Fitting a nanobody to Spiroplasma dihydrofolate reductase

A binder at this site on Spiroplasma dihydrofolate reductase faces a mixed chemical surface. Leucine, methionine and phenylalanine side chains lie among charged lysines and loops with exposed backbone. Covering nonpolar surface is generally favorable, but any polar group buried along with it needs a partner to replace the water it loses.

The target sequence: MISFLWAQTESGIIGKDNQLPWNIKEEMQHFINYTKGKTVLMGRNTWESLSVKPLPNRKNILITSRKLEKSYNNLEISKNLKEILEKYKSTNEELVVIGGSQIYSTAFDYADKLVISVIKEEYQGDKYAPKWDKNDFNLTKEENYKEFTVYYYERY

The starting nanobody: QLQLVESGGGLVQAGGSMRLSCAASRNEDLSLMGWHRQAPGKQRELVAKIFDDSIDYADSVKGRFTISRDNTKNTVYLQMNSLKVEDTAVYYCAAARSPFSKRYWGQGTQVTVSS

Here is the predicted structure of the unmutated complex.
């Protein structure tokens, strides 16, 4: 099962200069709570932007053709995004795609679920959420917070 | 701007103990706090870190050093026991608001272990 997890502004901004433009404690705690104990998948730019890498208490999958200078116990490196996605598409194990924008766009047809935080305050940025058709997904849950709302979608 | 203020460094004999502390200048929610060190002529290396409920130590200090934090004060501590001459370095505090945000660094505190 494949879930996409991201936070965006209403205008679709997900990042600026390889970082989040906002600092919202409850949204970061939502990310931590949702991903803990699961497998997360990311591209090179997202990996390089992490202040904590690999993310602890999670299996990390990095999609890259470049070698890393260090090895890590909870990290798998793969050149083949499609192979990883097909592996998880047919299992009960949840793969959580956490970015960045190129990975979201490339992998989007594999998404079973979308978990999207929409930040209430607007921010400027240079990375955008993938374009997607809301008619392809069923909104199953909303969670409203002071500074953002989390929308849960499932593909029909 | 967030500032990190280290204290507790100095001179100690091998086999001794020392405790470092680092306080953030503001009450901010910091998901990551930790310690790095840099010996003369070497690259800065991780010593210990706390992220959420996870603690990680460098292999060279495991069992001798203990990291802890006081979340109410945004303060992180490093208890260093059984110190060795090779632990001599400048120790830097590090913190971040989230895994996706910039890391902030302290100015560093010198720890010197004499034989």
């Amino acid at each position: 099962m494949i879930s996409f997890l991201w936070a965006q502004t209403e205008s679709g901004i997900i990042g600026k200069d390889n970082q989040l433009p906002w600092n919202i404690k409850e949204e970061m705690q939502h990310f931590i709570n949702y991903t803990k104990g699961k497998t997360v998948l990311m591209g090179r730019n997202t990996w390089e932007s992490l202040s904590v890498k690999p993310l602890p208490n999670r299996k990390n999958i990095l999609i890259t053709s470049r070698k890393l200078e260090k090895s890590y116990n909870n990290l798998e490196i793969s050149k083949n995004l499609k192979e990883i996605l097909e592996k998880y598409k047919s299992t009960n194990e949840e793969l959580v795609v956490i970015g960045g924008s190129q990975i979201y766009s490339t992998a989007f047809d594999y998404a079973d679920k979308l978990v999207i935080s929409v930040i209430k305050e607007e921010y400027q940025g240079d990375k955008y959420a993938p374009k997607w058709d809301k008619n392809d997904f069923n909104l199953t849950k909303e969670e409203n917070y002071k500074e953002f709302t989390v929308y849960y979608y499932e593909r029909y | 701007q967030l500032q990190l203020v280290e204290s507790g460094g100095g001179l100690v004999q091998a086999g001794g103990s020392m405790r470092l502390s680092c306080a953030a200048s503001r009450n901010e929610d910091l998901s990551l706090m930790g310690w790095h060190r840099q010996a003369p002529g070497k690259q800065r290396e991780l010593v210990a870190k706390i992220f959420d409920d996870s603690i990680d130590y460098a292999d060279s200090v495991k069992g001798r050093f203990t990291i802890s934090r006081d979340n109410t004060k945004n303060t992180v501590y490093l208890q260093m026991n059984s110190l060795k001459v090779e632990d001599t370095a400048v120790y830097y505090c590090a913190a971040a608001r989230s895994p996706f945000s910039k890391r902030y660094w302290g100015q560093g505190t010198q720890v010197t272990v004499s034989s």

All structures and binding outcomes here are computed predictions, with nothing measured in an assay. Residues are numbered sequentially along each chain, not by an antibody scheme.

At the start, all three of the nanobody's binding loops touch the target. In CDR1, Asp29 forms a salt bridge with target Lys25. In CDR2, Phe51 rests against target Ile32, Val52 and Pro56, while binder Asp52 and Asp53 pair with target Lys36. CDR3 sets Phe100 against target Leu20, Phe31 and Leu50, and hydrogen-bonds to target Ser51. Each variant is built on, and compared with, the best design so far, called the working design.

1. The binder with D29Y is predicted to outbind the starting design. This CDR1 position gives up its salt bridge but still lies against target Lys25, and it gains contact with target Met28 and a backbone hydrogen bond to target Asn23. A ring covering methionine and the hydrocarbon stem of lysine is plausibly worth more than an exposed charge pair. D29Y joins the working design.

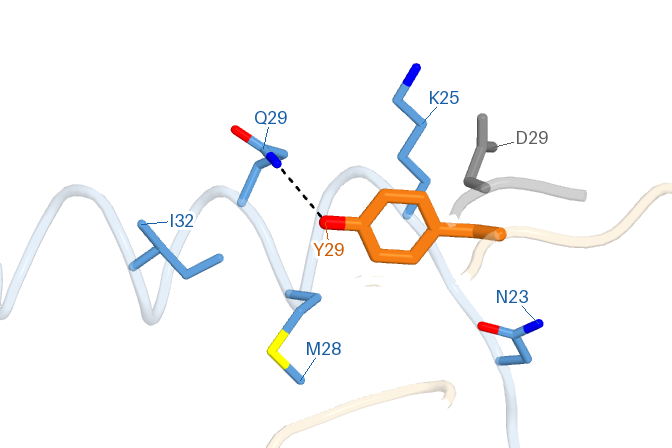
D29Y, with the old side chain in gray, the new one in orange, and target residues including Asn23, Lys25 and Met28 in blue. Here and below, any dashes link polar atoms that lie close in one sampled model; the text follows the consensus of the predictions, so the two can differ.

2. Pairing S54M in CDR2 with F100N in CDR3 hurts predicted binding badly. Binder Ser54 had touched target Pro56, and Phe100 had nestled among target Leu20, Phe31, Leu50 and Ile98, but the variant has no reliable placement. A small polar amide seems a poor fit for that oily pocket, although the two substitutions cannot be separated here. Neither is kept.

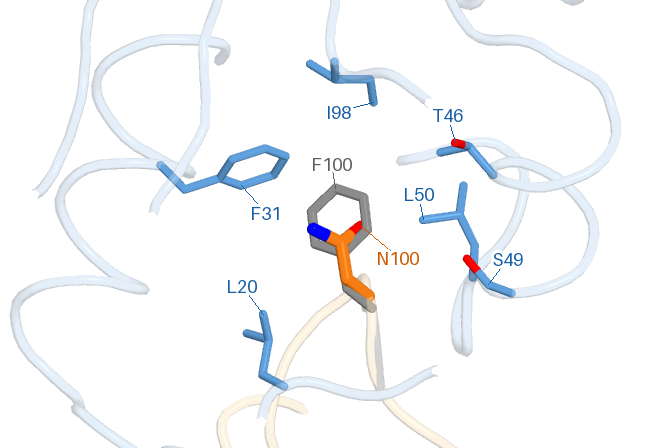
F100N among target Leu20, Phe31, Leu50 and Ile98.

3. Applying F51M, S54K and S101G yields a far looser binder in the prediction, with no dependable bound structure. The substitutions remove the CDR2 ring that met target Ile32, Val52 and Pro56, add a charge near target Pro56, and alter a CDR3 residue that hydrogen-bonded to target Ser51. Poorer packing and a floppier loop could both contribute. The working design stands.

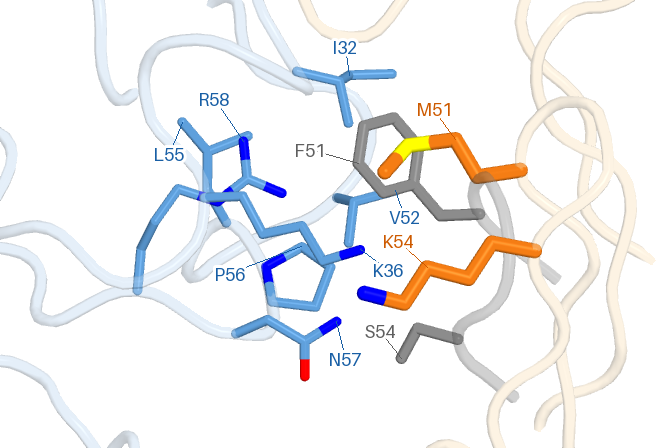
F51M and S54K near target Ile32, Val52, Pro56 and Arg58.

4. Modeling P99A in CDR3 appears to leave binding about the same. Alanine loses proline's contacts with target Met28 and Leu55 but preserves the backbone hydrogen bonds to target Ser51. Nearby, binder Ser101 loses its bond to that serine, Phe51 reaches target Leu55, and Phe100 gains a backbone bond with target Leu20. These shifts may cancel out, and proline stays.

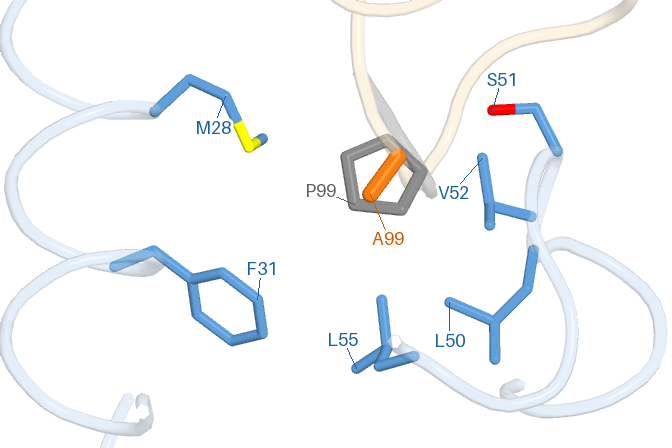
P99A beside target Met28, Ser51 and Leu55.

5. For the E28Q variant, the interface is expected to bind much as before. Glutamate and glutamine alike only graze target Asn23 from this CDR1 position, so the charge probably has little to act on. The substitution is not adopted.

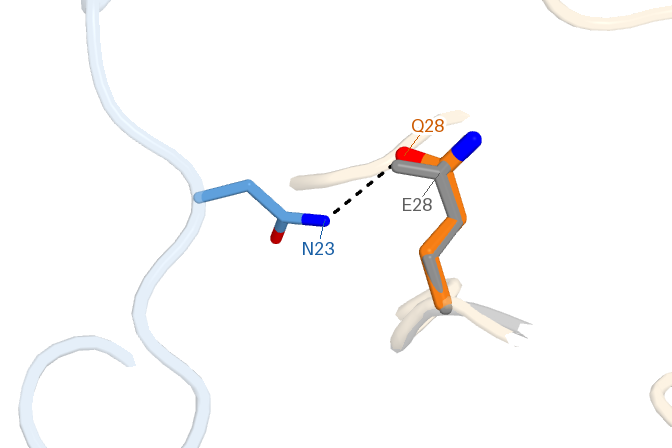
E28Q with target Asn23.

6. The binder with Y29N, S54Y and S98Y, one substitution in each loop, is predicted to fall far short of the working design, and its position on the target is uncertain. Asparagine lacks the ring that covered target Lys25 and Met28, while tyrosines replace small serines beside target Pro56 and Met28. Lost coverage and new crowding are both possible causes. All three are dropped.

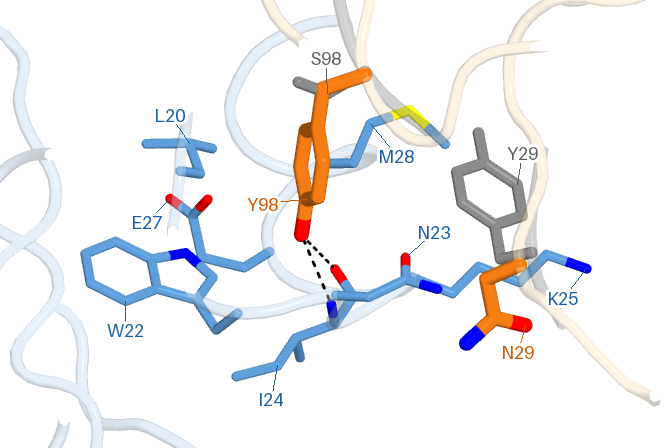
S98Y and Y29N near target Asn23, Lys25 and Met28.

7. Combining Y29W, F51Y and R97G hurts computed binding. In CDR1, tryptophan keeps tyrosine's contacts and also leans on target Asn23. However, binder Tyr51 no longer reaches target Ile32, and Gly97 in CDR3 gives up nearly all of arginine's contact with target Asn23. Those losses may outweigh the gains, which include a hydrogen bond from binder Asp53 to target Asn57, but no single substitution can be blamed. The set is discarded.

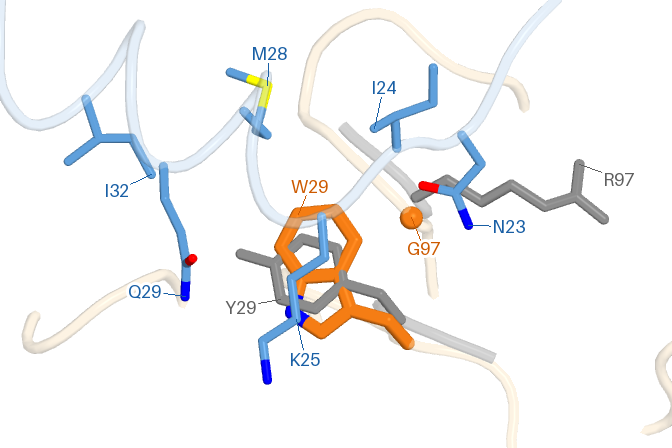
Y29W and R97G beside target Asn23, Lys25 and Met28.

8. Introducing F51W, R97Q and P99A yields a binder predicted to be tighter. Tryptophan keeps phenylalanine's partners and extends to target Met28, Leu55 and Arg58. In CDR3, Gln97 still meets target Asn23, Ala99 retains its bonds to target Ser51, and Phe100 gains a backbone bond with target Leu20. Since P99A alone changed little, the broader ring is an attractive explanation, though it is not tested by itself. All three enter the working design.

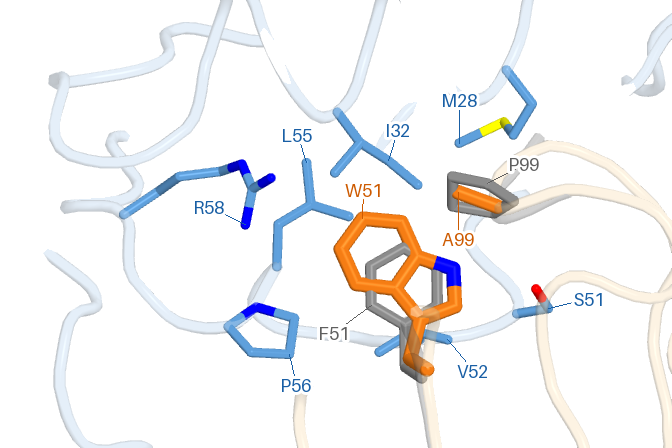
P99A and F51W with target Met28, Ile32, Leu55, Pro56 and Arg58.

9. When Y29F and F100N are modeled together, they appear to impair binding severely, leaving no trustworthy complex. Phenylalanine preserves a ring for target Lys25 and Met28, whereas asparagine removes the one beside target Leu20, Phe31, Thr46 and Leu50. F100N, shared with variant 2, is the likelier cause. Neither substitution carries forward.

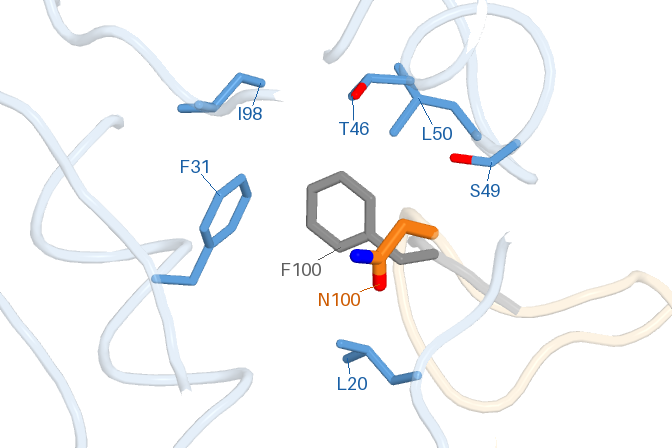
F100N with target Leu20, Phe31, Thr46 and Leu50.

10. For the variant with Y29D and W51F, the modeled interface binds far worse. Both positions return to their starting residues: Asp29 touches only target Lys25, and Phe51 falls short of target Met28, Leu55 and Arg58. The loss of nonpolar coverage in both loops probably explains the drop. The working design keeps Tyr29 and Trp51.

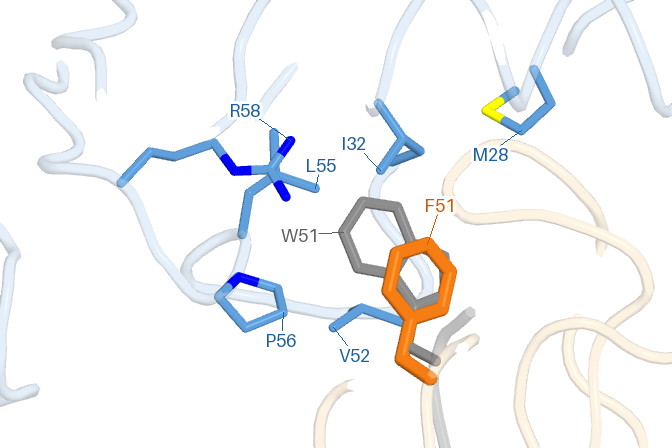
W51F near target Met28, Ile32, Leu55 and Arg58.

11. The binder with S54D, F100P and S101D is predicted to underperform the working design by a wide margin, and it cannot be placed with confidence. Proline lacks both the aromatic ring and the backbone NH of Phe100, whose main chain had bonded to target Leu20. The aspartates also bring charge near target Pro56 and Ser51, where shedding water may be costly. None is retained.

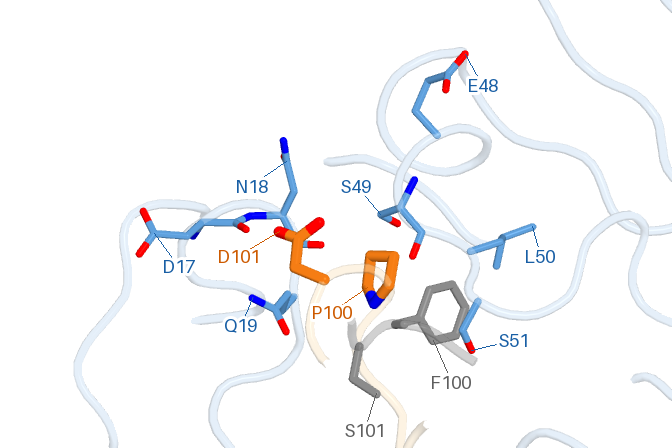
F100P and S101D, laid onto the earlier design's pose, near target Gln19, Ser49, Leu50 and Ser51.

12. Rewriting part of CDR3 with Q97N, S98K and A99N sharply reduces predicted binding. The old residues ran along target Asn23 and Met28 and hydrogen-bonded to target Ser51. Larger side chains at binder positions 98 and 99 may prevent that close approach, but without a credible structure this is conjecture. The working design is unchanged.

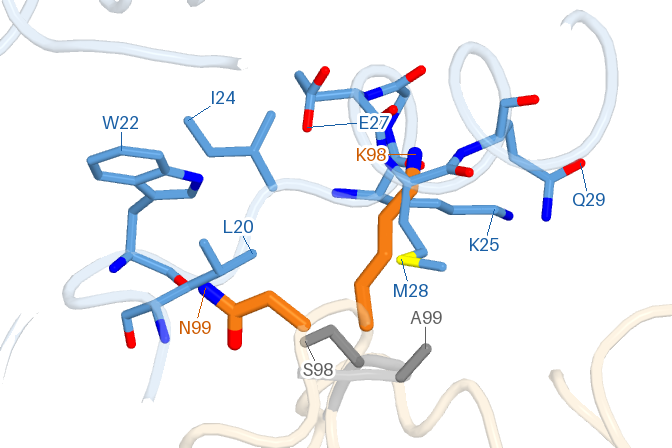
A99N and S98K, laid onto the earlier design's pose, near target Leu20, Trp22 and Met28.

13. F100I, applied alone, yields a much looser binder by prediction, with no well-defined binding mode. Isoleucine is hydrophobic too, so greasiness alone seems insufficient for the pocket formed by target Leu20, Phe31, Thr46 and Leu50. A shorter, branched side chain probably cannot match the reach and flat face of the ring. Phe100 stays.

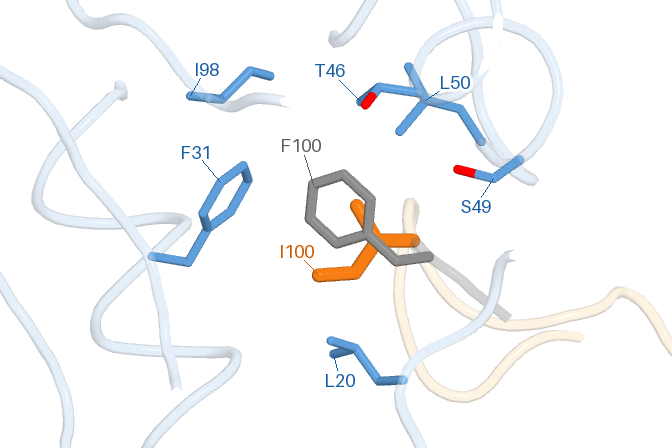
F100I among target Leu20, Phe31, Thr46 and Leu50.

14. With Y29Q, the interface is computed to bind far worse. Glutamine touches target Lys25 and hydrogen-bonds to its backbone, but loses target Asn23 and Met28. The CDR3 hydrogen bonds to target Ser51 also rearrange. This single substitution suggests that a polar contact cannot stand in for broad aromatic coverage, and Tyr29 remains.

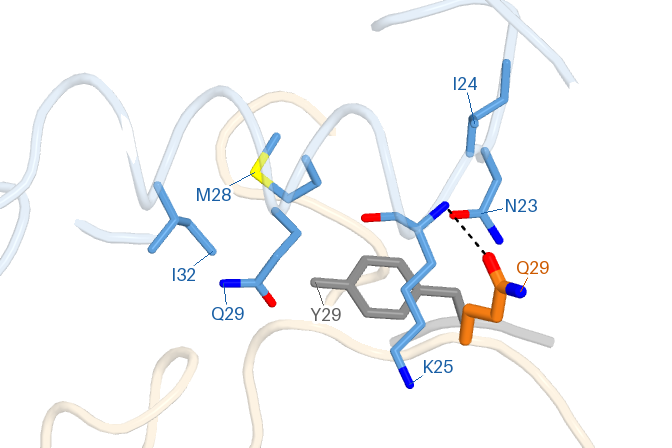
Y29Q beside target Asn23, Lys25 and Met28.

15. The binder with W51D, S101T and R103P trails the working design badly in predicted binding, and no convincing complex emerges. Aspartate puts a small, charged group where tryptophan covered the largely nonpolar patch around target Ile32 and Leu55. In CDR3, Ser101 had made only glancing contact, but Arg103 had bonded to the backbone of target Ser51. Losing either Trp51 or Arg103 could be costly, and the variant is set aside.

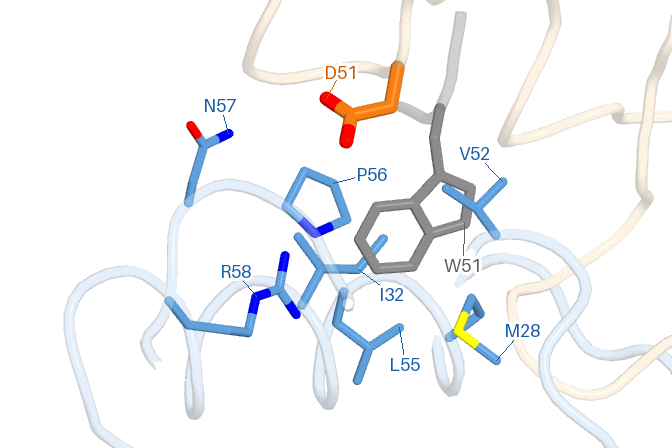
W51D near target Ile32, Val52, Leu55 and Pro56.

16. Pairing K49E in CDR2 with Q97R in CDR3 helps predicted binding. Before and after, binder position 49 only brushes target Val52, and position 97 rests on target Asn23. A hydrogen bond appears between binder Ser54 and target Asn57, but the substituted residues' own contacts do not explain the gain. Both substitutions are kept.

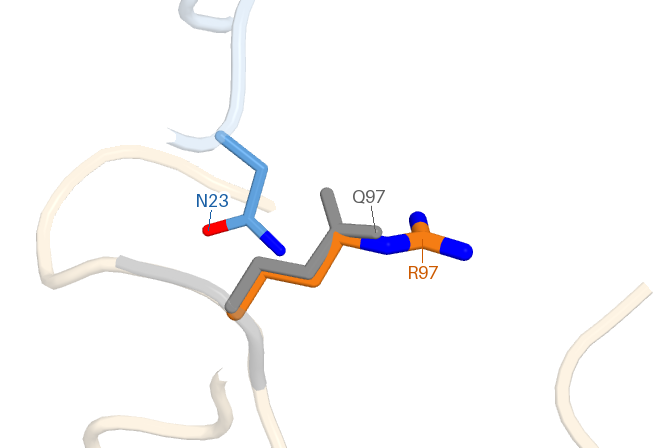
Q97R with target Asn23.

The best design overall is variant 16, which carries D29Y, K49E, F51W and P99A. Its interface is modeled with confidence, and it is predicted to bind far better than the start.

Its sequence: QLQLVESGGGLVQAGGSMRLSCAASRNEYLSLMGWHRQAPGKQRELVAEIWDDSIDYADSVKGRFTISRDNTKNTVYLQMNSLKVEDTAVYYCAAARSAFSKRYWGQGTQVTVSS

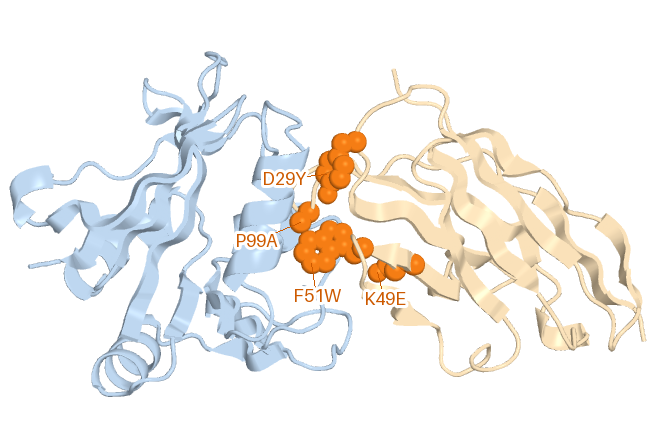
The whole final complex, with the target in pale blue, the binder in pale orange, and side chains that differ from the start as orange spheres.

For this target, the predictions favor an aromatic side chain from each binder loop. Tyr29 covers target Asn23, Lys25 and Met28. Trp51 spreads over target Ile32, Val52, Leu55, Pro56 and Arg58, although its support comes only from combined substitutions. Phe100 fills the pocket lined by target Leu20, Phe31, Thr46 and Leu50, where even isoleucine is a poor replacement.

Around those rings, the favored design keeps small residues at binder positions 98 and 99, which join Arg103 in hydrogen-bonding to target Ser51. Binder Asp53 pairs with target Lys36, and Ser54 sits against target Pro56 and Asn57. The predictions argue against trading any of the three rings for a smaller or polar side chain and, more tentatively, against crowding the small CDR3 positions or placing proline at binder position 100 or 103.